Researcher: What is the target, and where does the binder sit on it?

Modeller: It is an XRE family transcriptional regulator from Alphaproteobacteria, possibly just one domain of it. The site is rich in arginine and mostly helical, with a short loop that carries acidic side chains.

Researcher: The target sequence is: MPRSSPAIAVMPEAVMSSLVLFGAHLRTARQRRDESLRTMAARIGTSIPTLRRMEAGDPKVAIGVYATALWIFGKASTLGDILEPASDEYATMLDVDRADRRRARR

The starting design, an 87-residue minibinder, is: SERELKRVENRIEDMIPERKSKASPEELPFFEALNAFVDNFFLAGGKGDPADLRAAQQAVVENHEATPEQRALADRVLELILEVAAQ

A model of the two together, with the target as the first chain:
Amino acid sequence: MPRSSPAIAVMPEAVMSSLVLFGAHLRTARQRRDESLRTMAARIGTSIPTLRRMEAGDPKVAIGVYATALWIFGKASTLGDILEPASDEYATMLDVDRADRRRARR
Amino acid sequence: SERELKRVENRIEDMIPERKSKASPEELPFFEALNAFVDNFFLAGGKGDPADLRAAQQAVVENHEATPEQRALADRVLELILEVAAQ
């Protein structure tokens, strides 16, 4: 029986669509580099069936497998930078709002 | 060469459906078995005795009661695998 976490069971369609697209782009990136499923799975350190699932966007594939694939494609920093504090515009506005409220209180 | 092996591997990969939207649940066991046959061949270095390769492919076809279309696909895959093994 496949096991699914509560988060996977109620995952928004937009999230699943993004994972499917990401998987498809990972496959395209591999194929454009003339890498086979066999050689790419060996480079990542995973099985060929797991790599197939990742390229299909399977949310049950460990994030470490996705991250290692990104590292192989020279994109490890892209993952780490997604919510970099300086580039998190919403949180920056929250910081400004707190500072403004402190100044207004005197 | 390893470069040529990877190119044939990728050609065979494109021939076999692996996405949920392209294969029905009833078809998946056949495609999974065919993929396993291919994967094992290339993991072994793209080598194998032709008689053993034919027998392994025939087992996929028989064990999954392959349709004529699935049988034709398995035969095309075997043809490419035998070409690689002959080199």

Which residues make up the site?

Modeller: The target's helices supply Arg27, Arg30, Gln31, Leu37, Arg38, Thr39, Ile48, Arg52 and Glu55, and its loop supplies Asp34, Glu35 and Ser36. The binder faces them with its first and second helices. All the structures and outcomes here are computed predictions of that interface, not measurements.

Researcher: The first trial changes the binder with E13W and N35Y. What happens?

Modeller: The pair is expected to hurt badly. In the starting design, Glu13 on the first helix forms salt bridges with the target's Arg27 and Arg30 and rests against Leu37, although it is also near the like-charged Glu55. Asn35 on the second helix lies against the target's Arg52. With the aromatic rings in place, no reliable binding pose is predicted. Lost charge pairing or added bulk could be responsible, and the two changes can't be separated.

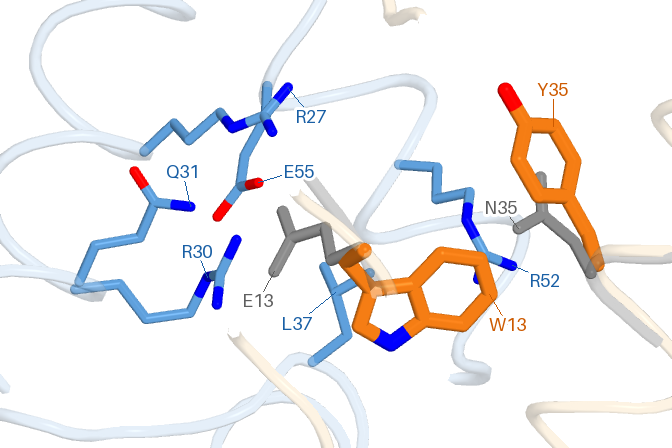
E13W and N35Y near the target's Arg27, Arg30 and Arg52, with old side chains in gray, new ones in orange and target residues in blue. Dashes in these pictures mark polar contacts in a single prediction; the text goes by what most predictions agree on, which may be fewer bonds.

Researcher: What about E18L?

Modeller: That is expected to hurt a great deal compared with the starting design. Glu18, on the first helix, pairs with the target's Arg27 and Arg52. Leucine offers those positive charges no partner, which may be why the binder's placement becomes uncertain.

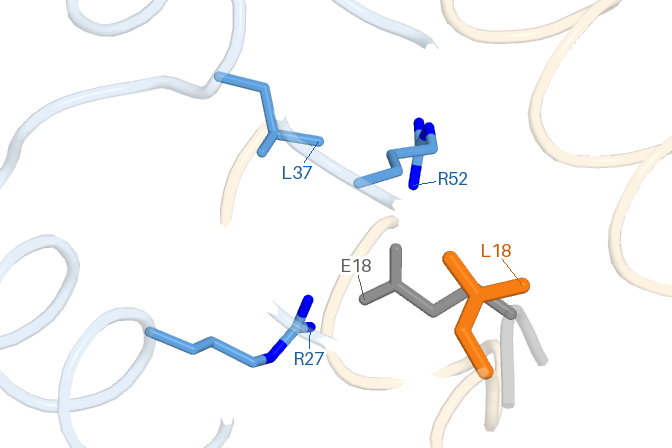
E18L beside the target's Arg27, Leu37 and Arg52.

Researcher: And E9W together with E13Y?

Modeller: Expect them to hurt severely. The binder's Glu9, one turn from Glu13, hydrogen-bonds to the target's Ser36 and forms a salt bridge with Arg38, lying against both. The variant has no trustworthy pose. It removes the acids facing the target's Arg27, Arg30 and Arg38 all at once, a plausible cause, though neither change can be blamed individually.

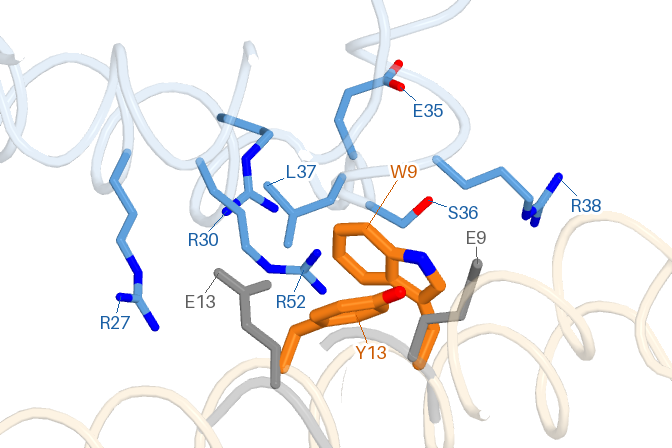
E9W and E13Y with the target's Arg27, Arg30, Ser36 and Arg38.

Researcher: How does F42S fare?

Modeller: It is expected to hurt considerably. Phe42, on the second helix, only grazes the target's Arg38, so its contacts don't explain why the serine variant lacks a dependable pose. The ring may support the binder's own fold, but that is a guess.

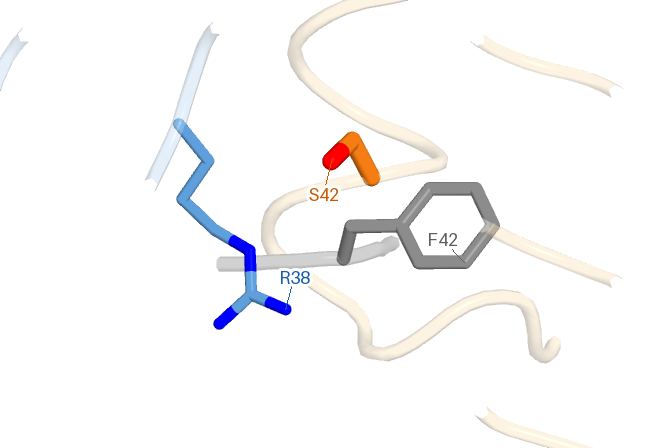
F42S next to the target's Arg38.

Researcher: What does N10Q do?

Modeller: This change, too, is expected to hurt greatly. Asn10, on the first helix, hydrogen-bonds to the backbone of the target's Glu35. Glutamine carries the same amide one carbon farther out, yet the model can no longer place the binder with confidence. A backbone partner has little freedom to adjust, so the exact reach probably matters.

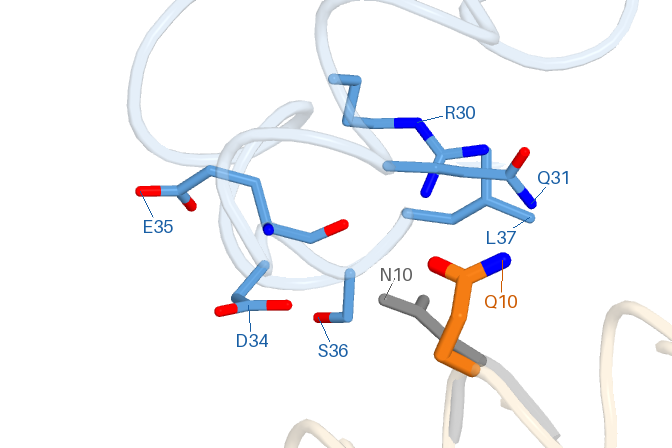
N10Q near the target's Asp34, Glu35 and Ser36.

Researcher: Suppose E2D is combined with D14V.

Modeller: Together they are expected to hurt heavily. Glu2, at the start of the first helix, forms a salt bridge with the target's Arg38. Asp14, farther along, pairs with Arg27 and hydrogen-bonds to Gln31. No convincing complex emerges for the variant. The shorter aspartate might fall short of Arg38, and valine has no polar side chain and suits helices poorly, so either could contribute.

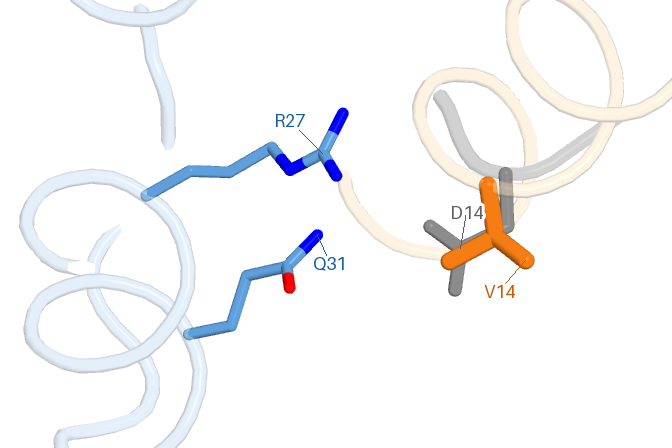
D14V beside the target's Arg27 and Gln31.

Researcher: And E2D with N10D?

Modeller: That combination is also expected to hurt a lot, leaving the pose unresolved. Besides shortening the acid that reaches the target's Arg38, it takes away the binder amide that bonds to the backbone of Glu35. Aspartate has nearly asparagine's shape, but it cannot donate a hydrogen bond and would put negative charge beside an acidic loop. E2D isn't tested alone, so its share is unknown.

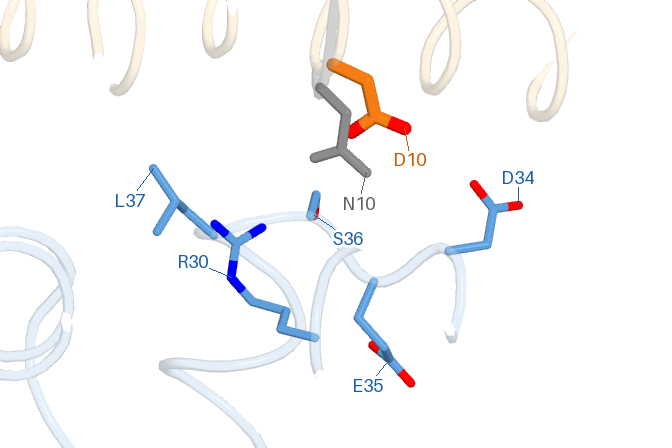
N10D with the target's Arg30, Asp34 and Glu35.

Researcher: What is the prediction for D39K?

Modeller: It is expected to hurt sharply. Asp39, on the second helix, sits against the target's Ile48 and makes a salt bridge with Arg52. Lysine would turn that attraction into repulsion, a likely reason that no stable placement is found.

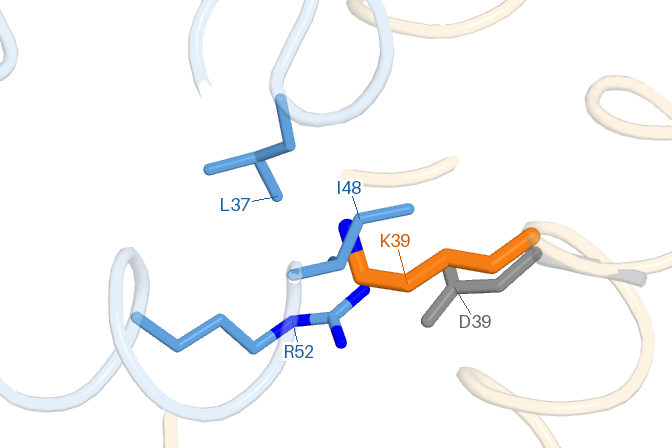
D39K near the target's Ile48 and Arg52.

Researcher: How about D14N?

Modeller: It is expected to help, and it replaces the starting design as the best design so far. The binder's Asn14 keeps the hydrogen bond to the target's Gln31 and meets Arg27 with a hydrogen bond in place of the salt bridge. Elsewhere, the binder's Lys6 and Arg7 gain salt bridges to the target's Glu35 and Asp34 respectively, and Asn10 gains a hydrogen bond to Arg30. The binder's Glu9 stops lying against Arg38 but keeps its charge pairing. So position 14 can do without a charge, and the benefit may come from the whole helix settling better against the loop.

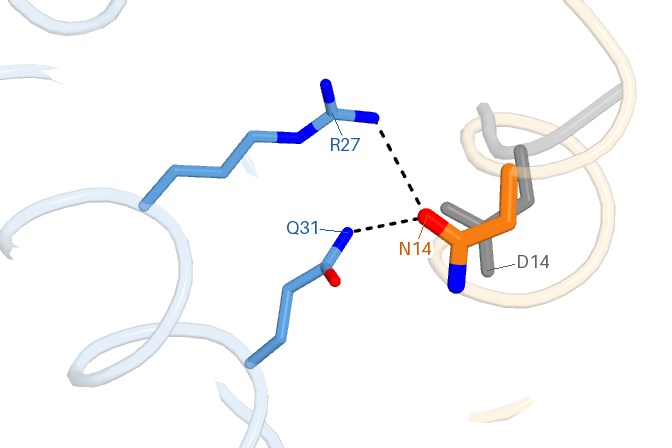
D14N beside the target's Arg27 and Gln31.

Researcher: With Asn14 carried forward, what does R7E do?

Modeller: It is expected to hurt badly. Arg7, on the first helix, rests on the target's Asp34 and pairs with its charge. Glutamate would set one acid against another, and that repulsion could explain the loss of a credible pose.

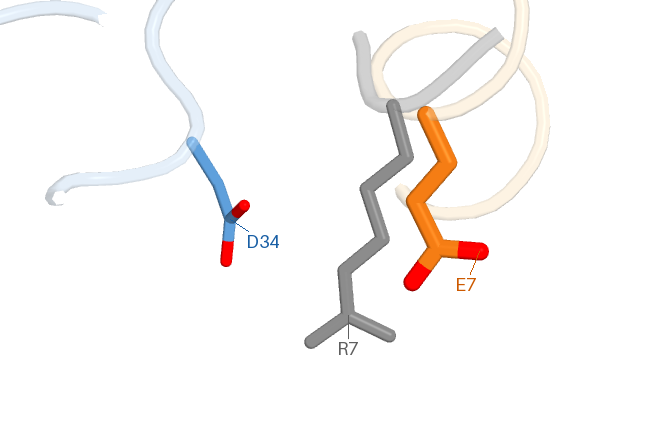
R7E next to the target's Asp34.

Researcher: What about E2Y with E9W?

Modeller: They are expected to hurt substantially. In the best design so far, the binder's Glu2 and Glu9 both form salt bridges with the target's Arg38, and Glu9 also hydrogen-bonds to Ser36. With rings at both positions, the binder has no clear placement. Depriving Arg38 of its acidic partners is a reasonable explanation, but neither change is isolated.

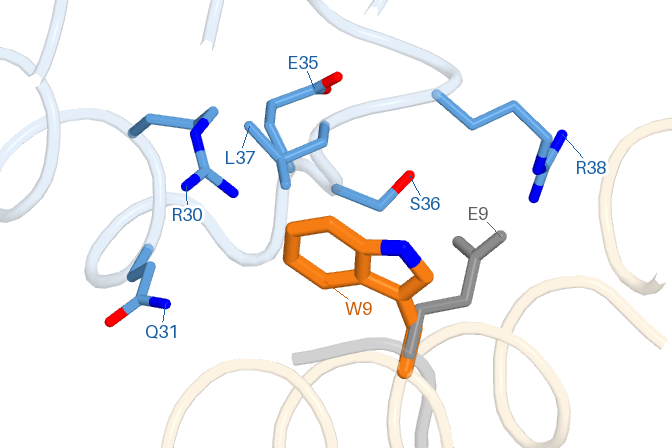
E9W with the target's Glu35, Ser36 and Arg38.

Researcher: And L43D?

Modeller: Expect it to hurt a great deal. Leu43, on the second helix, nestles against the target's Ile48 and Arg38. An acid might seem a good match for the arginine, but the variant yields no reliable complex. Leucine probably supplies nonpolar contact with the isoleucine and the arginine's carbon chain, which a short, charged side chain cannot replace.

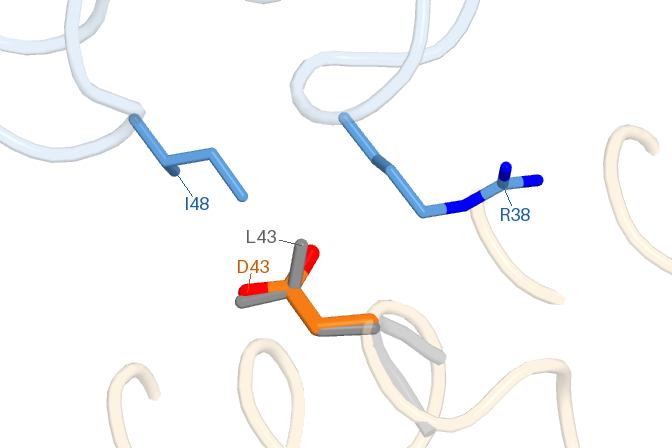
L43D near the target's Arg38 and Ile48.

Researcher: How does N35W turn out?

Modeller: On its own, it is expected to hurt severely. Asn35 lies against the target's Arg52, and with tryptophan there the pose becomes doubtful. Aromatic rings can stack on arginine, but this spot may lack room for one. That would also fit the earlier trial containing N35Y.

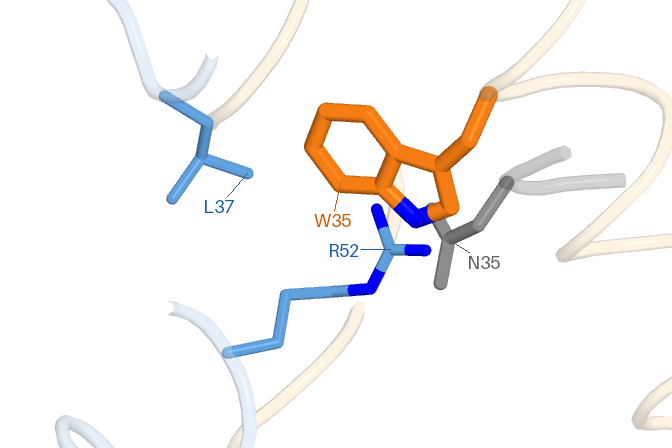
N35W beside the target's Leu37 and Arg52.

Researcher: What happens with P17F?

Modeller: This change is expected to help, giving a new best design so far. Pro17, on the first helix, has no lasting contact with the target, whereas Phe17 lies against the target's Arg27. The binder's Glu18 loses its salt bridge to that arginine, but the trade is favorable overall. The ring may offer a good surface for the arginine's flat, charged end, and removing proline could also steady the helix.

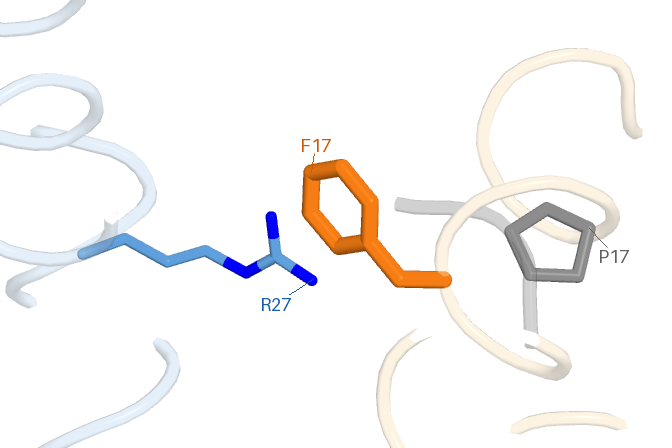
P17F next to the target's Arg27.

Researcher: Keeping Asn14 and Phe17, what about N10H with E13A?

Modeller: The two are expected to hurt greatly. At this stage the binder's Asn10 hydrogen-bonds to the target's Arg30 and the backbone of Glu35. Glu13 pairs with Arg27 and Arg30, hydrogen-bonds to Gln31 and touches Leu37. Alanine cannot make those polar contacts, and histidine has a different geometry from asparagine. Either might account for the lack of a dependable pose.

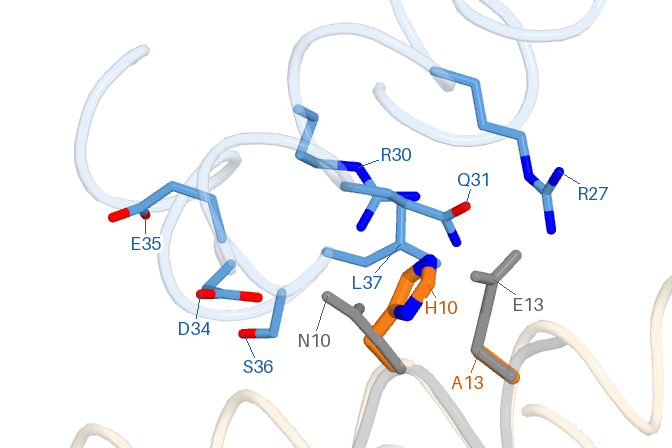
N10H and E13A with the target's Arg27, Arg30, Gln31 and Glu35.

Researcher: And N14L?

Modeller: It is expected to hurt heavily. The binder's Asn14 hydrogen-bonds to the target's Arg27 and Gln31. Leucine is similar in size but cannot form those bonds, and the model finds no firm placement. Taken with the aspartate, asparagine and valine variants, this suggests that position 14 needs a polar group.

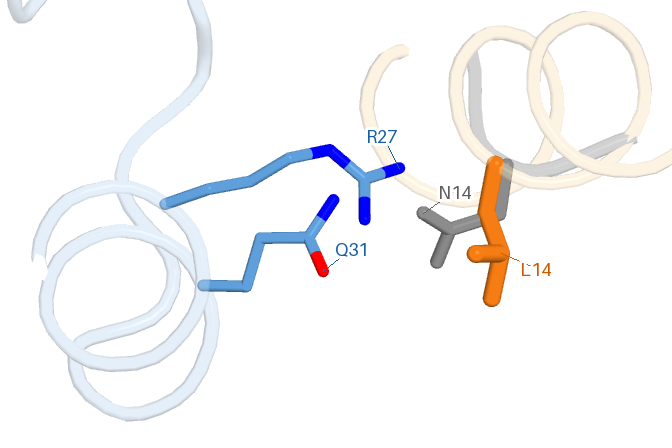
N14L beside the target's Arg27 and Gln31.

Researcher: What does E2R do?

Modeller: That reversal is expected to hurt considerably. The binder's Glu2 forms a salt bridge with the target's Arg38, while an arginine would bring a like charge to it. Repulsion is a plausible reason that the predicted complex becomes unreliable.

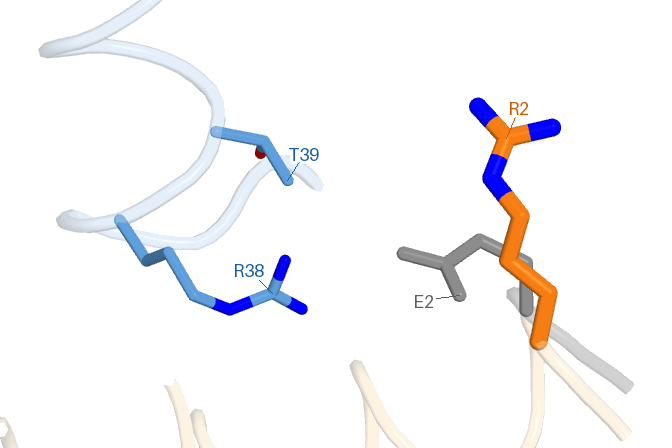
E2R near the target's Arg38 and Thr39.

Researcher: How do K6N and R7M fare together?

Modeller: They are expected to help, and both are kept. On the first helix, Lys6 forms a salt bridge with the target's Glu35 and lies against Ser36 and Thr39. Asn6 keeps the Ser36 contact, gives up the others, and hydrogen-bonds to Arg38 and the backbone of Asp34. The binder's Arg7 by now only rests against Asp34, without a salt bridge, and Met7 does the same. The new hydrogen bonds may matter, as may having less positive charge near the target's arginines, but neither change can take the credit alone.

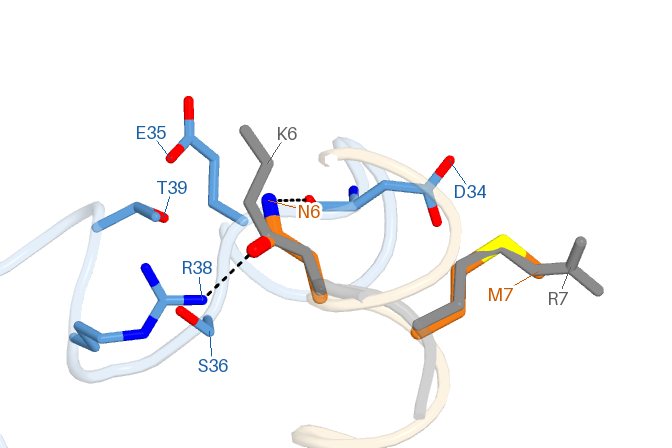
K6N and R7M with the target's Asp34, Glu35, Ser36, Arg38 and Thr39.

Researcher: Which design is best overall?

Modeller: The one carrying K6N, R7M, D14N and P17F. It is predicted to be far better than the starting design, with a confidently modelled interface.

Its sequence is: SERELNMVENRIENMIFERKSKASPEELPFFEALNAFVDNFFLAGGKGDPADLRAAQQAVVENHEATPEQRALADRVLELILEVAAQ

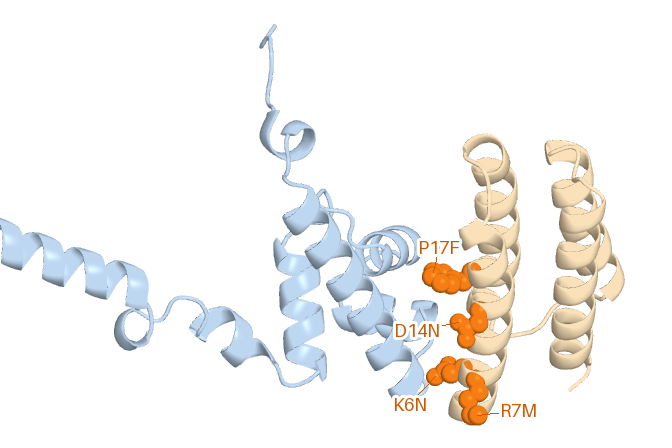
The whole final complex, with the target in pale blue, the binder in pale orange and side chains that differ from the start as orange spheres.

Researcher: So what does this target want from a binder?

Modeller: The predictions favor acids facing the target's arginines: binder Glu9 at Arg38, Glu13 at Arg27 and Arg30, and Asp39 at Arg52. They also favor short amides for hydrogen bonding, with binder Asn6 and Asn10 reaching the loop's backbone and Asn14 meeting Arg27 and Gln31. Nonpolar contact comes from binder Phe17 against Arg27, Leu43 against Arg38 and Ile48, and Met7 against Asp34, an acid that the binder's Arg3 pairs with. The evidence for positions 6, 7, 9 and 13 comes mostly from combined changes.

In the binder, the predictions argue against positive charge at 2 or 39, acids at 7 or 43, a longer amide at 10, a nonpolar side chain at 14 and a large ring at 35. They also favor keeping Glu2, Glu18 and Phe42, which make no steady target contact in the final model but whose replacement in earlier designs is expected to hurt badly.